# Fitting a nanobody to a DUF3253 protein

The nanobody covered a helical patch on a DUF3253 domain-containing protein from a Rhodospirillaceae bacterium. There, a leucine, a cysteine and two phenylalanines formed a greasy surface, bordered by charged residues and proline-containing loops.

Target sequence: MNDAVPKPPPPELDPIAQAILDFLCLQEPPADVKPIEVAKFVATKRARRAASPNLWRRYLPAVRQQGKFLARQGRILIIHRGQPADPNSVKGLVRYRLVETDAKVDA

Starting nanobody: EVQLVESGGGLVQPGGSLTLSCAASGSINSDYVGAWYRQAPGKKRELVAGIIRGGQIYYMDSVKGRFTISRDNAKNSVYLQMNSLRAEDTAVYYCTARNSPIYYTKETYYWGQGTLVTVSS

In silico complex, binder last:
């Protein structure tokens, strides 16, 4: 059938939100990715030299904030103890899972 | 529809080098995320390297400094240069391509059939 139809350009996503989606797209589905893995990926891009082993800590809060934003938008699932969780109330260790895009654009 | 065909695998001694190629039979552009996976016998398939939109590159820790991923958009091809090969790099290597859900309403996800790399003394 047809190739995927390009969407109209979305509103600019925060660069960290884009990084979450891109990193999830690298993974073989199904994949649940730790926020720390995304933070390390972001830190690698922004390092000019061999990154400090702790540079990712600087990005982790933003990754968590943008992960919740994407989950509220329905772009990812936040996974807690192997189950999808409410992004507004979840506590503790979580992972991110890309929502499959068979469905139409979010309502 | 796009087909991905890997080539360049073979038998090589430890410390040797191989270049894997992944040619797409159809339209693939820089909006696709390209990746190489590998699967050794009895193990789970693992992400080896990837190149995302805008050219940012990912490597798994055990291959950093030894492997280089690259993309040639004019040839619709992705490459994996593998240097300083070790026995633990023995696996079937798979090329993948996936459009970004940021820019497309329907996800497409293509896999090659794989190319065998054997690193053996």
């Amino acid at each position: 059938m047809n190739d995927a139809v390009p969407k109209p350009p979305p509103p600019e996503l925060d660069p960290i939100a884009q990084a979450i989606l891109d990193f999830l797209c690298l993974q073989e589905p199904p994949a649940d990715v730790k926020p720390i893995e995304v933070a390390k990926f972001v830190a690698t891009k922004r390092a000019r030299r061999a990154a400090s082993p702790n540079l990712w800590r600087r990005y982790l809060p933003a990754v968590r904030q943008q992960g919740k934003f994407l989950a509220r938008q329905g772009r990812i699932l936040i996974i807690h103890r192997g189950q999808p969780a409410d992004p507004n109330s979840v506590k503790g260790l979580v992972r991110y899972r890309l929502v499959e895009t068979d469905a139409k654009v979010d309502a | 529809e796009v087909q991905l065909v890997e080539s360049g695998g073979g038998l090589v001694q430890p410390g040797g080098s191989l270049t894997l190629s992944c040619a797409a039979s159809g339209s693939i552009n820089s909006d696709y995320v390209g990746a190489w996976y590998r699967q050794a016998p009895g193990k789970k398939r693992e992400l080896v390297a990837g190149i995302i939109r805008g050219g940012q590159i990912y490597y798994m820790d055990s291959v950093k400094g030894r492997f280089t991923i690259s993309r040639d958009n004019a040839k619709n091809s992705v490459y994996l240069q593998m240097n300083s090969l070790r026995a633990e790099d023995t696996a079937v290597y798979y090329c993948t391509a996936r459009n970004s859900p940021i820019y497309y309403t329907k996800e497409t996800y293509y896999w090659g059939q794989g190319t065998l790399v054997t690193v053996s003394s």

Every structure, and every verdict on whether binding rose, fell or held, was computed rather than measured. Numbering is sequential along each chain.

Initially, the binder's Val33, Ile52 and Tyr58 surrounded target Leu26, while its third binding loop, CDR3, reached toward the target's N-terminus. Each design was made from, and compared with, the best so far, called the reference. All replacements were in the binder.

## Ile52Asn + Tyr58Asp

Both original CDR2 residues rested on target Leu26 and Phe41. The design underperformed badly in silico and had no reliable pose. Polar side chains probably made a poor cover for this hydrophobic patch.

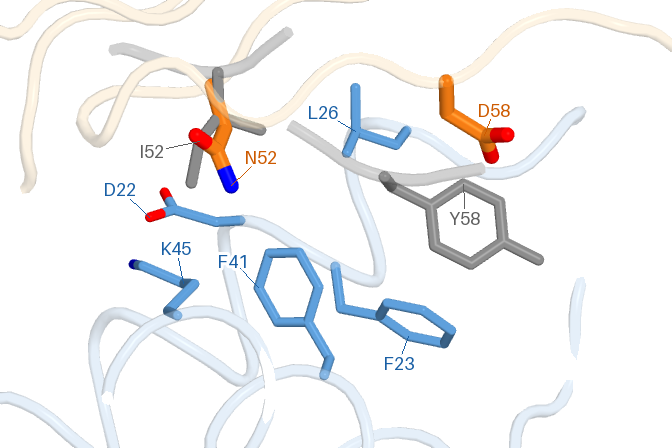
Ile52Asn + Tyr58Asp near target Leu26 and Phe41, with old side chains gray, new ones orange and target residues blue. Only one of the repeated predictions is pictured each time, with dashes for its possible hydrogen bonds; the discussion ignores those that don't recur across predictions.

## Arg98Met + Thr105Trp

In CDR3, Arg98 hydrogen-bonded to the backbone of target Cys25, and Thr105 touched target Lys7. The pair was predicted to weaken binding greatly. No dependable placement emerged, but methionine's inability to make arginine's hydrogen bond may have contributed.

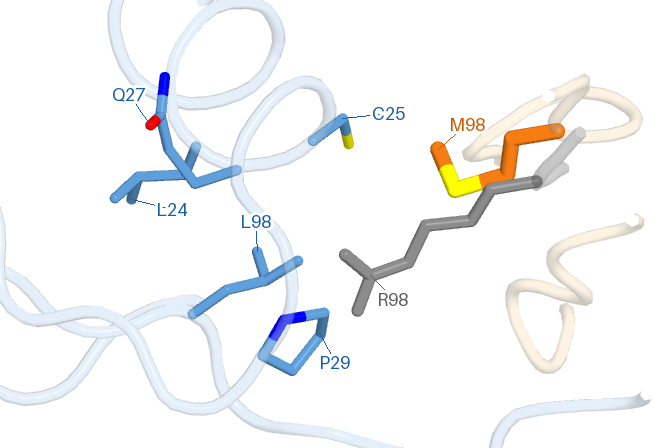
Arg98Met near target Cys25 and Gln27.

## Ile52His + Tyr103Glu

Ile52 contacted target Asp22, Leu26 and Phe41, while CDR3's Tyr103 lay against target Pro10. This design was far inferior by the score, its position uncertain. Added polarity could have spoiled either contact site.

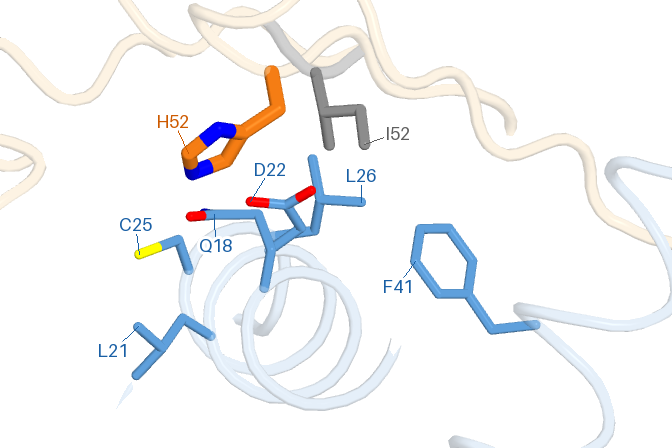
Ile52His near target Asp22, Leu26 and Phe41.

## Val33Ala + Ala35Asn

In CDR1, Val33 covered target Cys25 and Leu26, and Ala35 grazed that leucine. The replacements were predicted to diminish binding. Without a trustworthy pose, lost packing and a polar asparagine beside the leucine both remained possible causes.

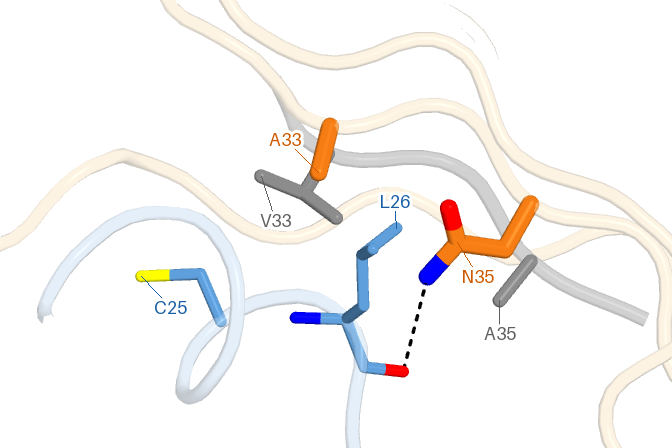
Val33Ala + Ala35Asn beside target Cys25 and Leu26.

## Tyr58Leu + Asn99Asp + Thr105Val

Tyr58 spanned target Phe23, Leu26 and Phe41. In CDR3, Asn99 brushed target Ala4 and Thr105 met target Lys7. The design underperformed in silico and could not be placed reliably, perhaps because it lacked the aromatic ring.

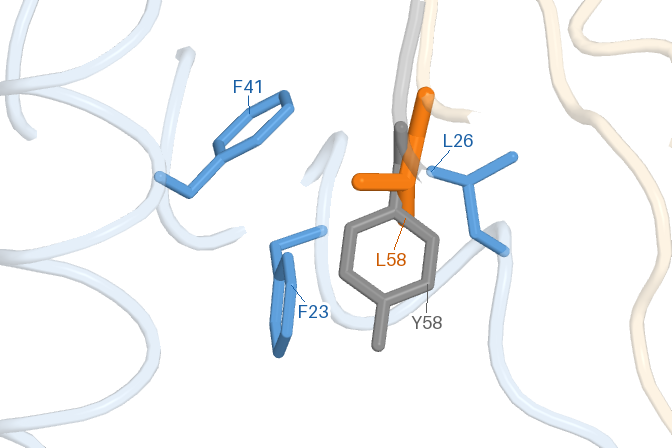
Tyr58Leu near target Phe23, Leu26 and Phe41.

## Gly34Ser + Gly50Thr + Arg98Ser

The glycines, in CDR1 and CDR2, skimmed target Leu26, while Arg98 held the backbone of target Cys25. Predicted binding weakened sharply, leaving no clear pose. Crowding at the glycine sites or loss of arginine's reach could have been responsible.

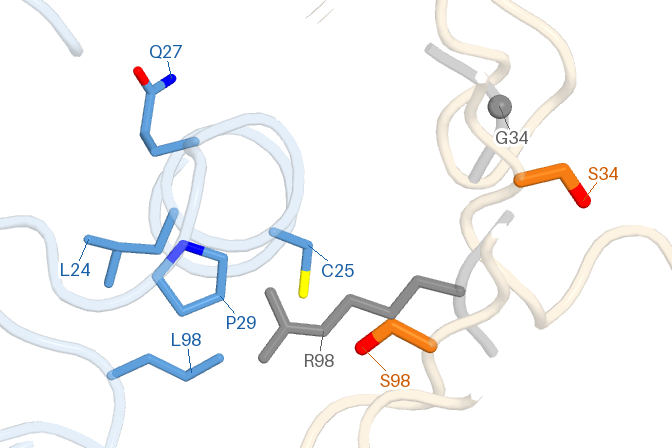
Arg98Ser and Gly34Ser with target Cys25, Gln27 and Pro29.

## Ile57Thr + Ile102Tyr

CDR2's Ile57 made glancing contact with target Phe41, and CDR3's Ile102 leaned on target Gln18 and Leu21. The design outperformed the starting nanobody in silico and became the reference. Thr57 stayed peripheral, while Tyr102 settled against target Pro10. Aromatic rings often suit proline, though neither replacement was tested alone.

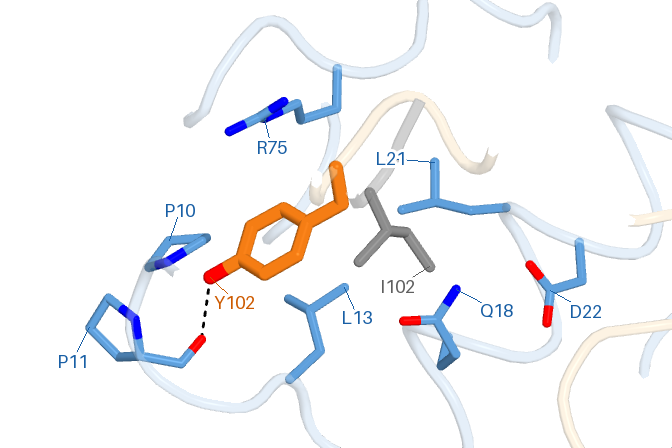
Ile102Tyr near target Pro10, Gln18 and Leu21.

## Ile51Asn + Tyr103Ile + Glu107Thr

CDR2's Ile51 lightly touched target Leu26, Tyr103 now only grazed target Lys7, and CDR3's Glu107 lacked a steady partner. The result was inferior by the score. The binder shifted and Thr107 hydrogen-bonded to target Glu100, but binder Gln56 lost its packing against target Phe41. Asn51 may also have disturbed CDR2's internal support.

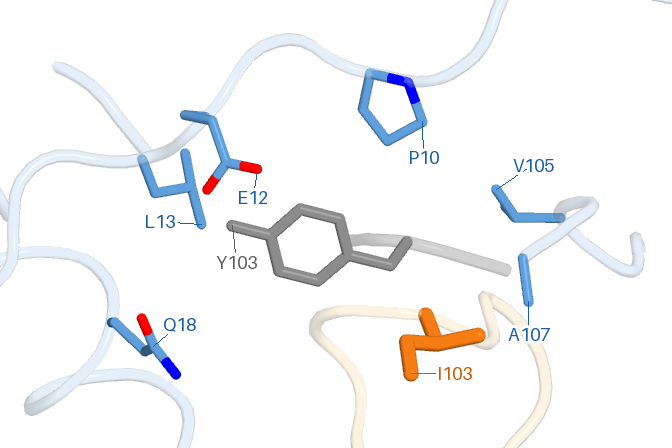
Tyr103Ile with target Pro10 and Leu13.

## Arg53Ala + Tyr58Met + Tyr102Leu

CDR2's Arg53 skirted target Gln18 and Asp22, Tyr58 covered the hydrophobic patch, and Tyr102 met target Pro10. The combination was predicted to diminish binding. Ala53 had no stable contact, and Leu102 turned to target Leu21. Met58 kept tyrosine's partners, though a flexible chain may have fitted them less well.

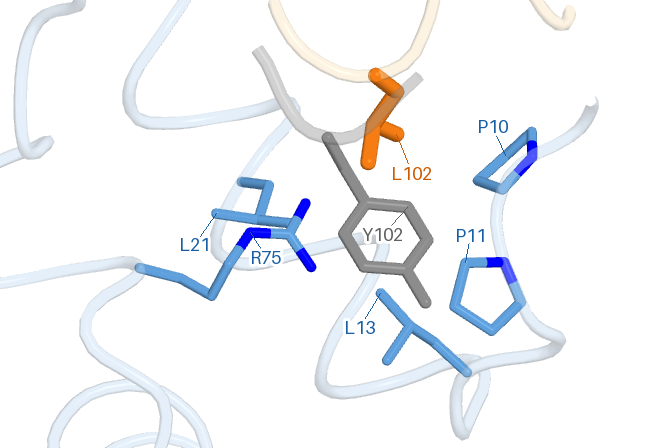
Tyr102Leu near target Pro10 and Leu21.

## Tyr102Asn + Glu107Arg

Tyr102 rested on target Pro10, whereas Glu107 was unengaged. Predicted binding was essentially unchanged, so the reference stayed. In a shifted pose, Arg107 lay along target Leu98 and Glu100 and hydrogen-bonded to the backbone between them, possibly offsetting Asn102's looser contact with the proline.

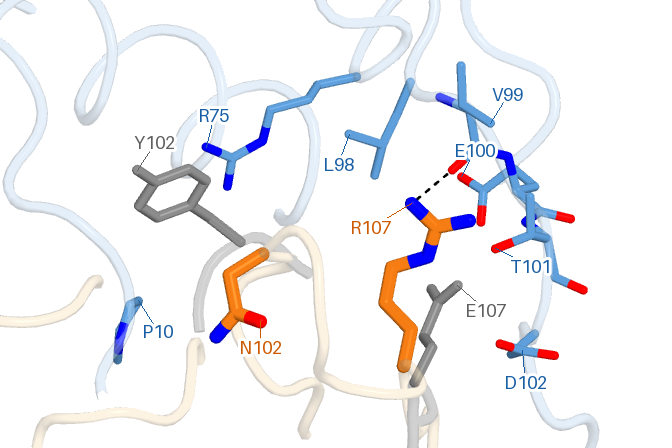
Tyr102Asn + Glu107Arg with target Pro10, Leu98 and Glu100.

## Tyr102Asp + Glu107Arg + Thr108Ile

Of these CDR3 residues, only Tyr102 had a steady partner, target Pro10. The design roughly tied the reference in silico and was set aside. The binder moved, but Asp102 and Arg107 made only faint contacts and Ile108 nothing lasting. The tyrosine was apparently dispensable.

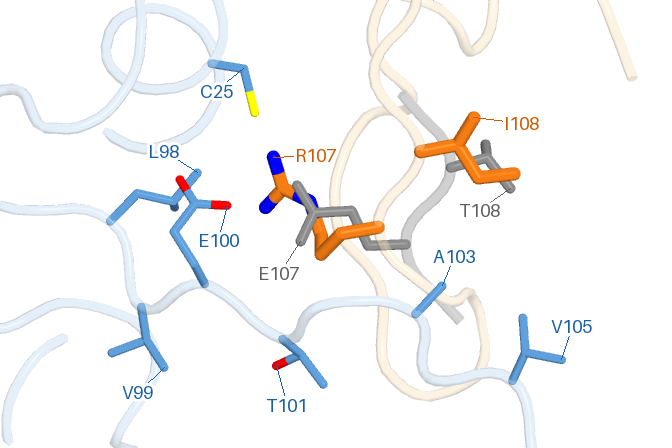
Glu107Arg and Thr108Ile with target Leu98, Glu100 and Val105.

## Val33Tyr + Ile52Phe

Val33 and Ile52 both pressed against target Asp22 and Leu26. Enlarging them was predicted to weaken binding. Both rings kept the old partners, and Tyr33 added a hydrogen bond to target Asp22, so the contacts offered no clear explanation. Excess bulk was one possibility.

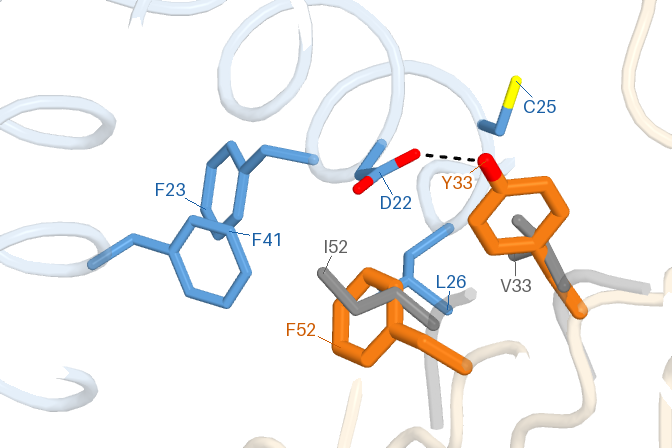
Val33Tyr + Ile52Phe near target Asp22, Leu26 and Phe41.

## Tyr58Leu + Tyr110Val

Tyr58 sat on target Phe23, Leu26 and Phe41, while CDR3's Tyr110 had no consistent contact. The design underperformed in silico. Leu58 reached the same residues, but probably matched the phenylalanines less well than a ring did. A cost from Val110 could not be excluded.

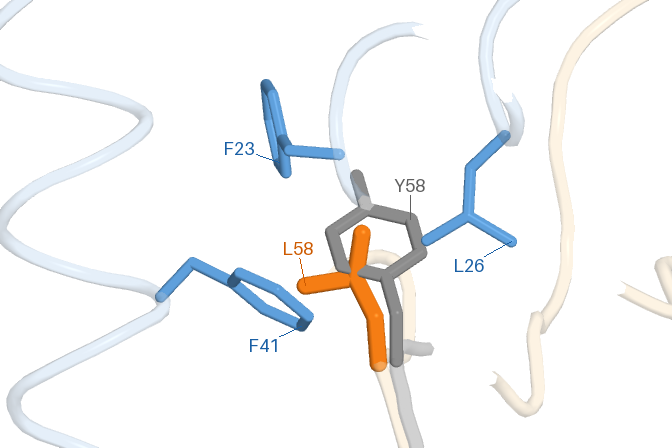
Tyr58Leu beside target Phe23, Leu26 and Phe41.

## Tyr58Pro + Tyr104His + Tyr110Thr

Tyr58 covered the hydrophobic patch, while neither CDR3 tyrosine steadily touched the target. By the score, this design was far inferior, and its pose was unresolved. Proline both removes the aromatic surface and constrains the backbone, making it a plausible culprit.

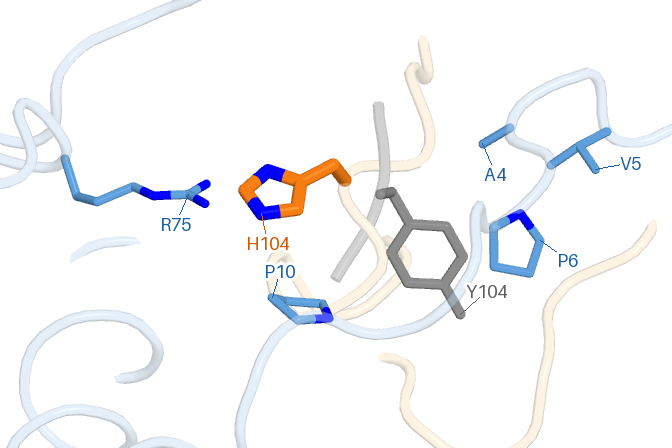
Tyr104His, overlaid on the reference pose, with target Pro6 and Pro10.

## Tyr102Asp + Lys106Pro

Tyr102 contacted target Pro10, and CDR3's Lys106 had no regular partner. The pair was predicted to boost binding and was carried forward. The binder repositioned, with Pro106 against target Thr101 and Asp102 just brushing target Lys7. Binder Arg53 gained a salt bridge to target Asp22, and binder Arg98 a hydrogen bond to the backbone of target Gln27. Proline may have stiffened the loop in a useful shape.

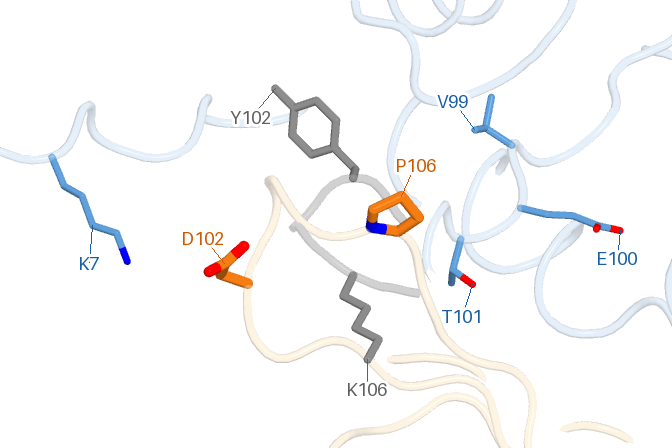
Tyr102Asp + Lys106Pro near target Lys7 and Thr101, with the old binder overlaid on the new pose.

## Val33Ala + Ile52Val + Glu107Arg

Val33 and Ile52 flanked target Leu26, and Glu107 now formed a salt bridge with target Arg75. Superior by the score, this design became the reference. Val52 kept isoleucine's partners, while Ala33 largely withdrew. Arg107 packed against target Leu98, and its backbone hydrogen-bonded to target Thr101.

These gains may have outweighed placing a positive charge near target Arg75 and losing binder Arg53's salt bridge. Val33Ala had earlier appeared in a losing design and Glu107Arg in neutral ones, so context probably mattered.

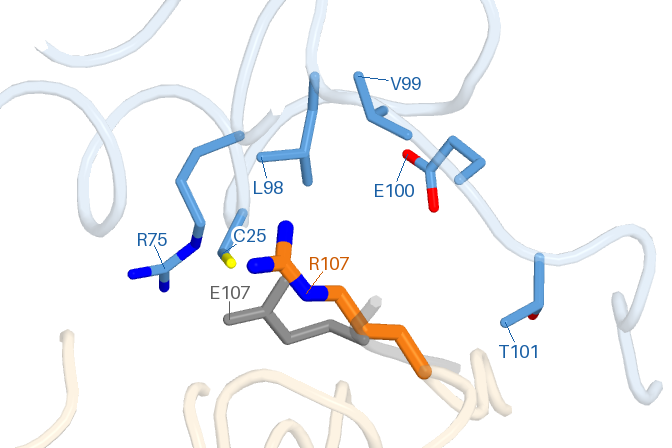
Glu107Arg near target Arg75, Leu98 and Thr101.

## Tyr104Asp + Tyr109Glu

In CDR3, Tyr104 now nestled against target Lys7, Pro8 and Pro10, and Tyr109 against target Glu28, Pro29 and Lys104. The replacements were predicted to diminish binding severely, and no credible pose remained. Both removed rings from proline surfaces, and Glu109 may also have been repelled by target Glu28.

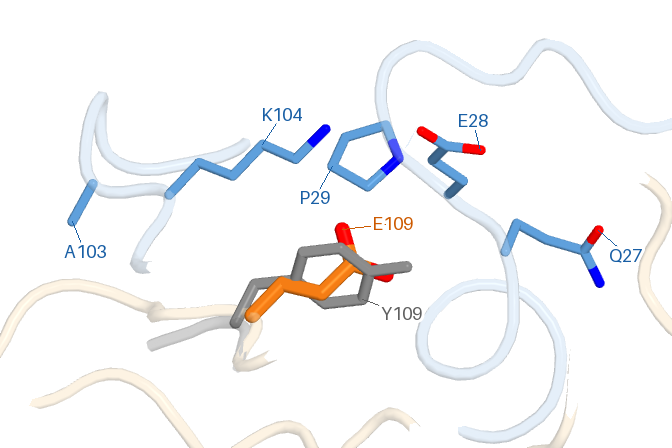
Tyr109Glu, overlaid on the reference pose, near target Glu28, Pro29 and Lys104.

## Gln56Ser + Asp102Asn + Tyr109Leu

CDR2's Gln56 hydrogen-bonded to target Phe41 and Thr44, Asp102 had no firm contact, and Tyr109 lay over target Glu28 and Pro29. Predicted binding held about level, and the reference was retained. In a shifted pose, Ser56 hydrogen-bonded to target Lys45, and Leu109 still covered target Glu28 and Pro29, suggesting that nonpolar bulk could suffice there.

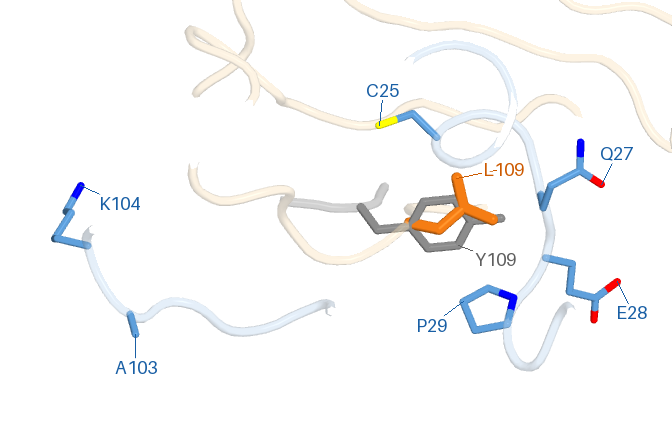
Tyr109Leu near target Glu28 and Pro29.

## What this target wants from a binder

The best design carried Val33Ala + Ile52Val + Ile57Thr + Ile102Asp + Lys106Pro + Glu107Arg. It far outperformed the starting nanobody in silico, with a confidently predicted interface.

Final sequence: EVQLVESGGGLVQPGGSLTLSCAASGSINSDYAGAWYRQAPGKKRELVAGIVRGGQTYYMDSVKGRFTISRDNAKNSVYLQMNSLRAEDTAVYYCTARNSPDYYTPRTYYWGQGTLVTVSS

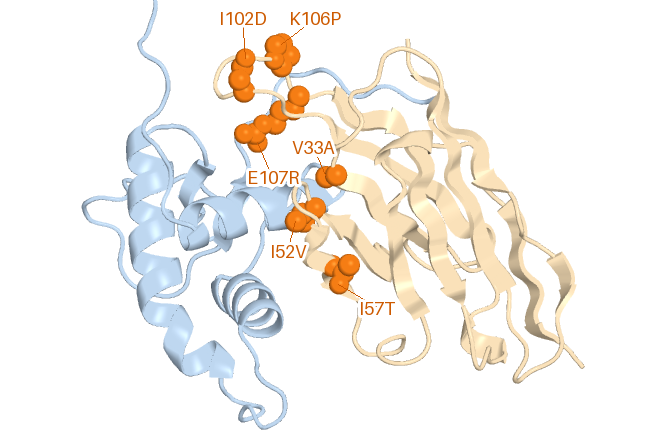
The final complex, with the target pale blue, the binder pale orange and side chains that differ from the start as orange spheres.

The predictions favored a close hydrophobic cover over target Phe23, Leu26 and Phe41, supplied by tyrosine at binder position 58 and valine or isoleucine at 52. They also favored keeping binder Arg98, which ended up hydrogen-bonded to the target backbone and paired with target Glu100. The binder's framework residues Tyr37, Arg45 and Trp111 surrounded target Glu28 but were never varied.

In CDR3, the favored combination had Tyr104 against the target's prolines, tyrosine or leucine at 109, and Pro106 beside Arg107, while position 102 tolerated several side chains. The predictions argued against polar or aromatic residues at binder position 52, replacing Tyr58 or Arg98, and placing acids at both 104 and 109. Because replacements always came in groups, each of these preferences remained an inference.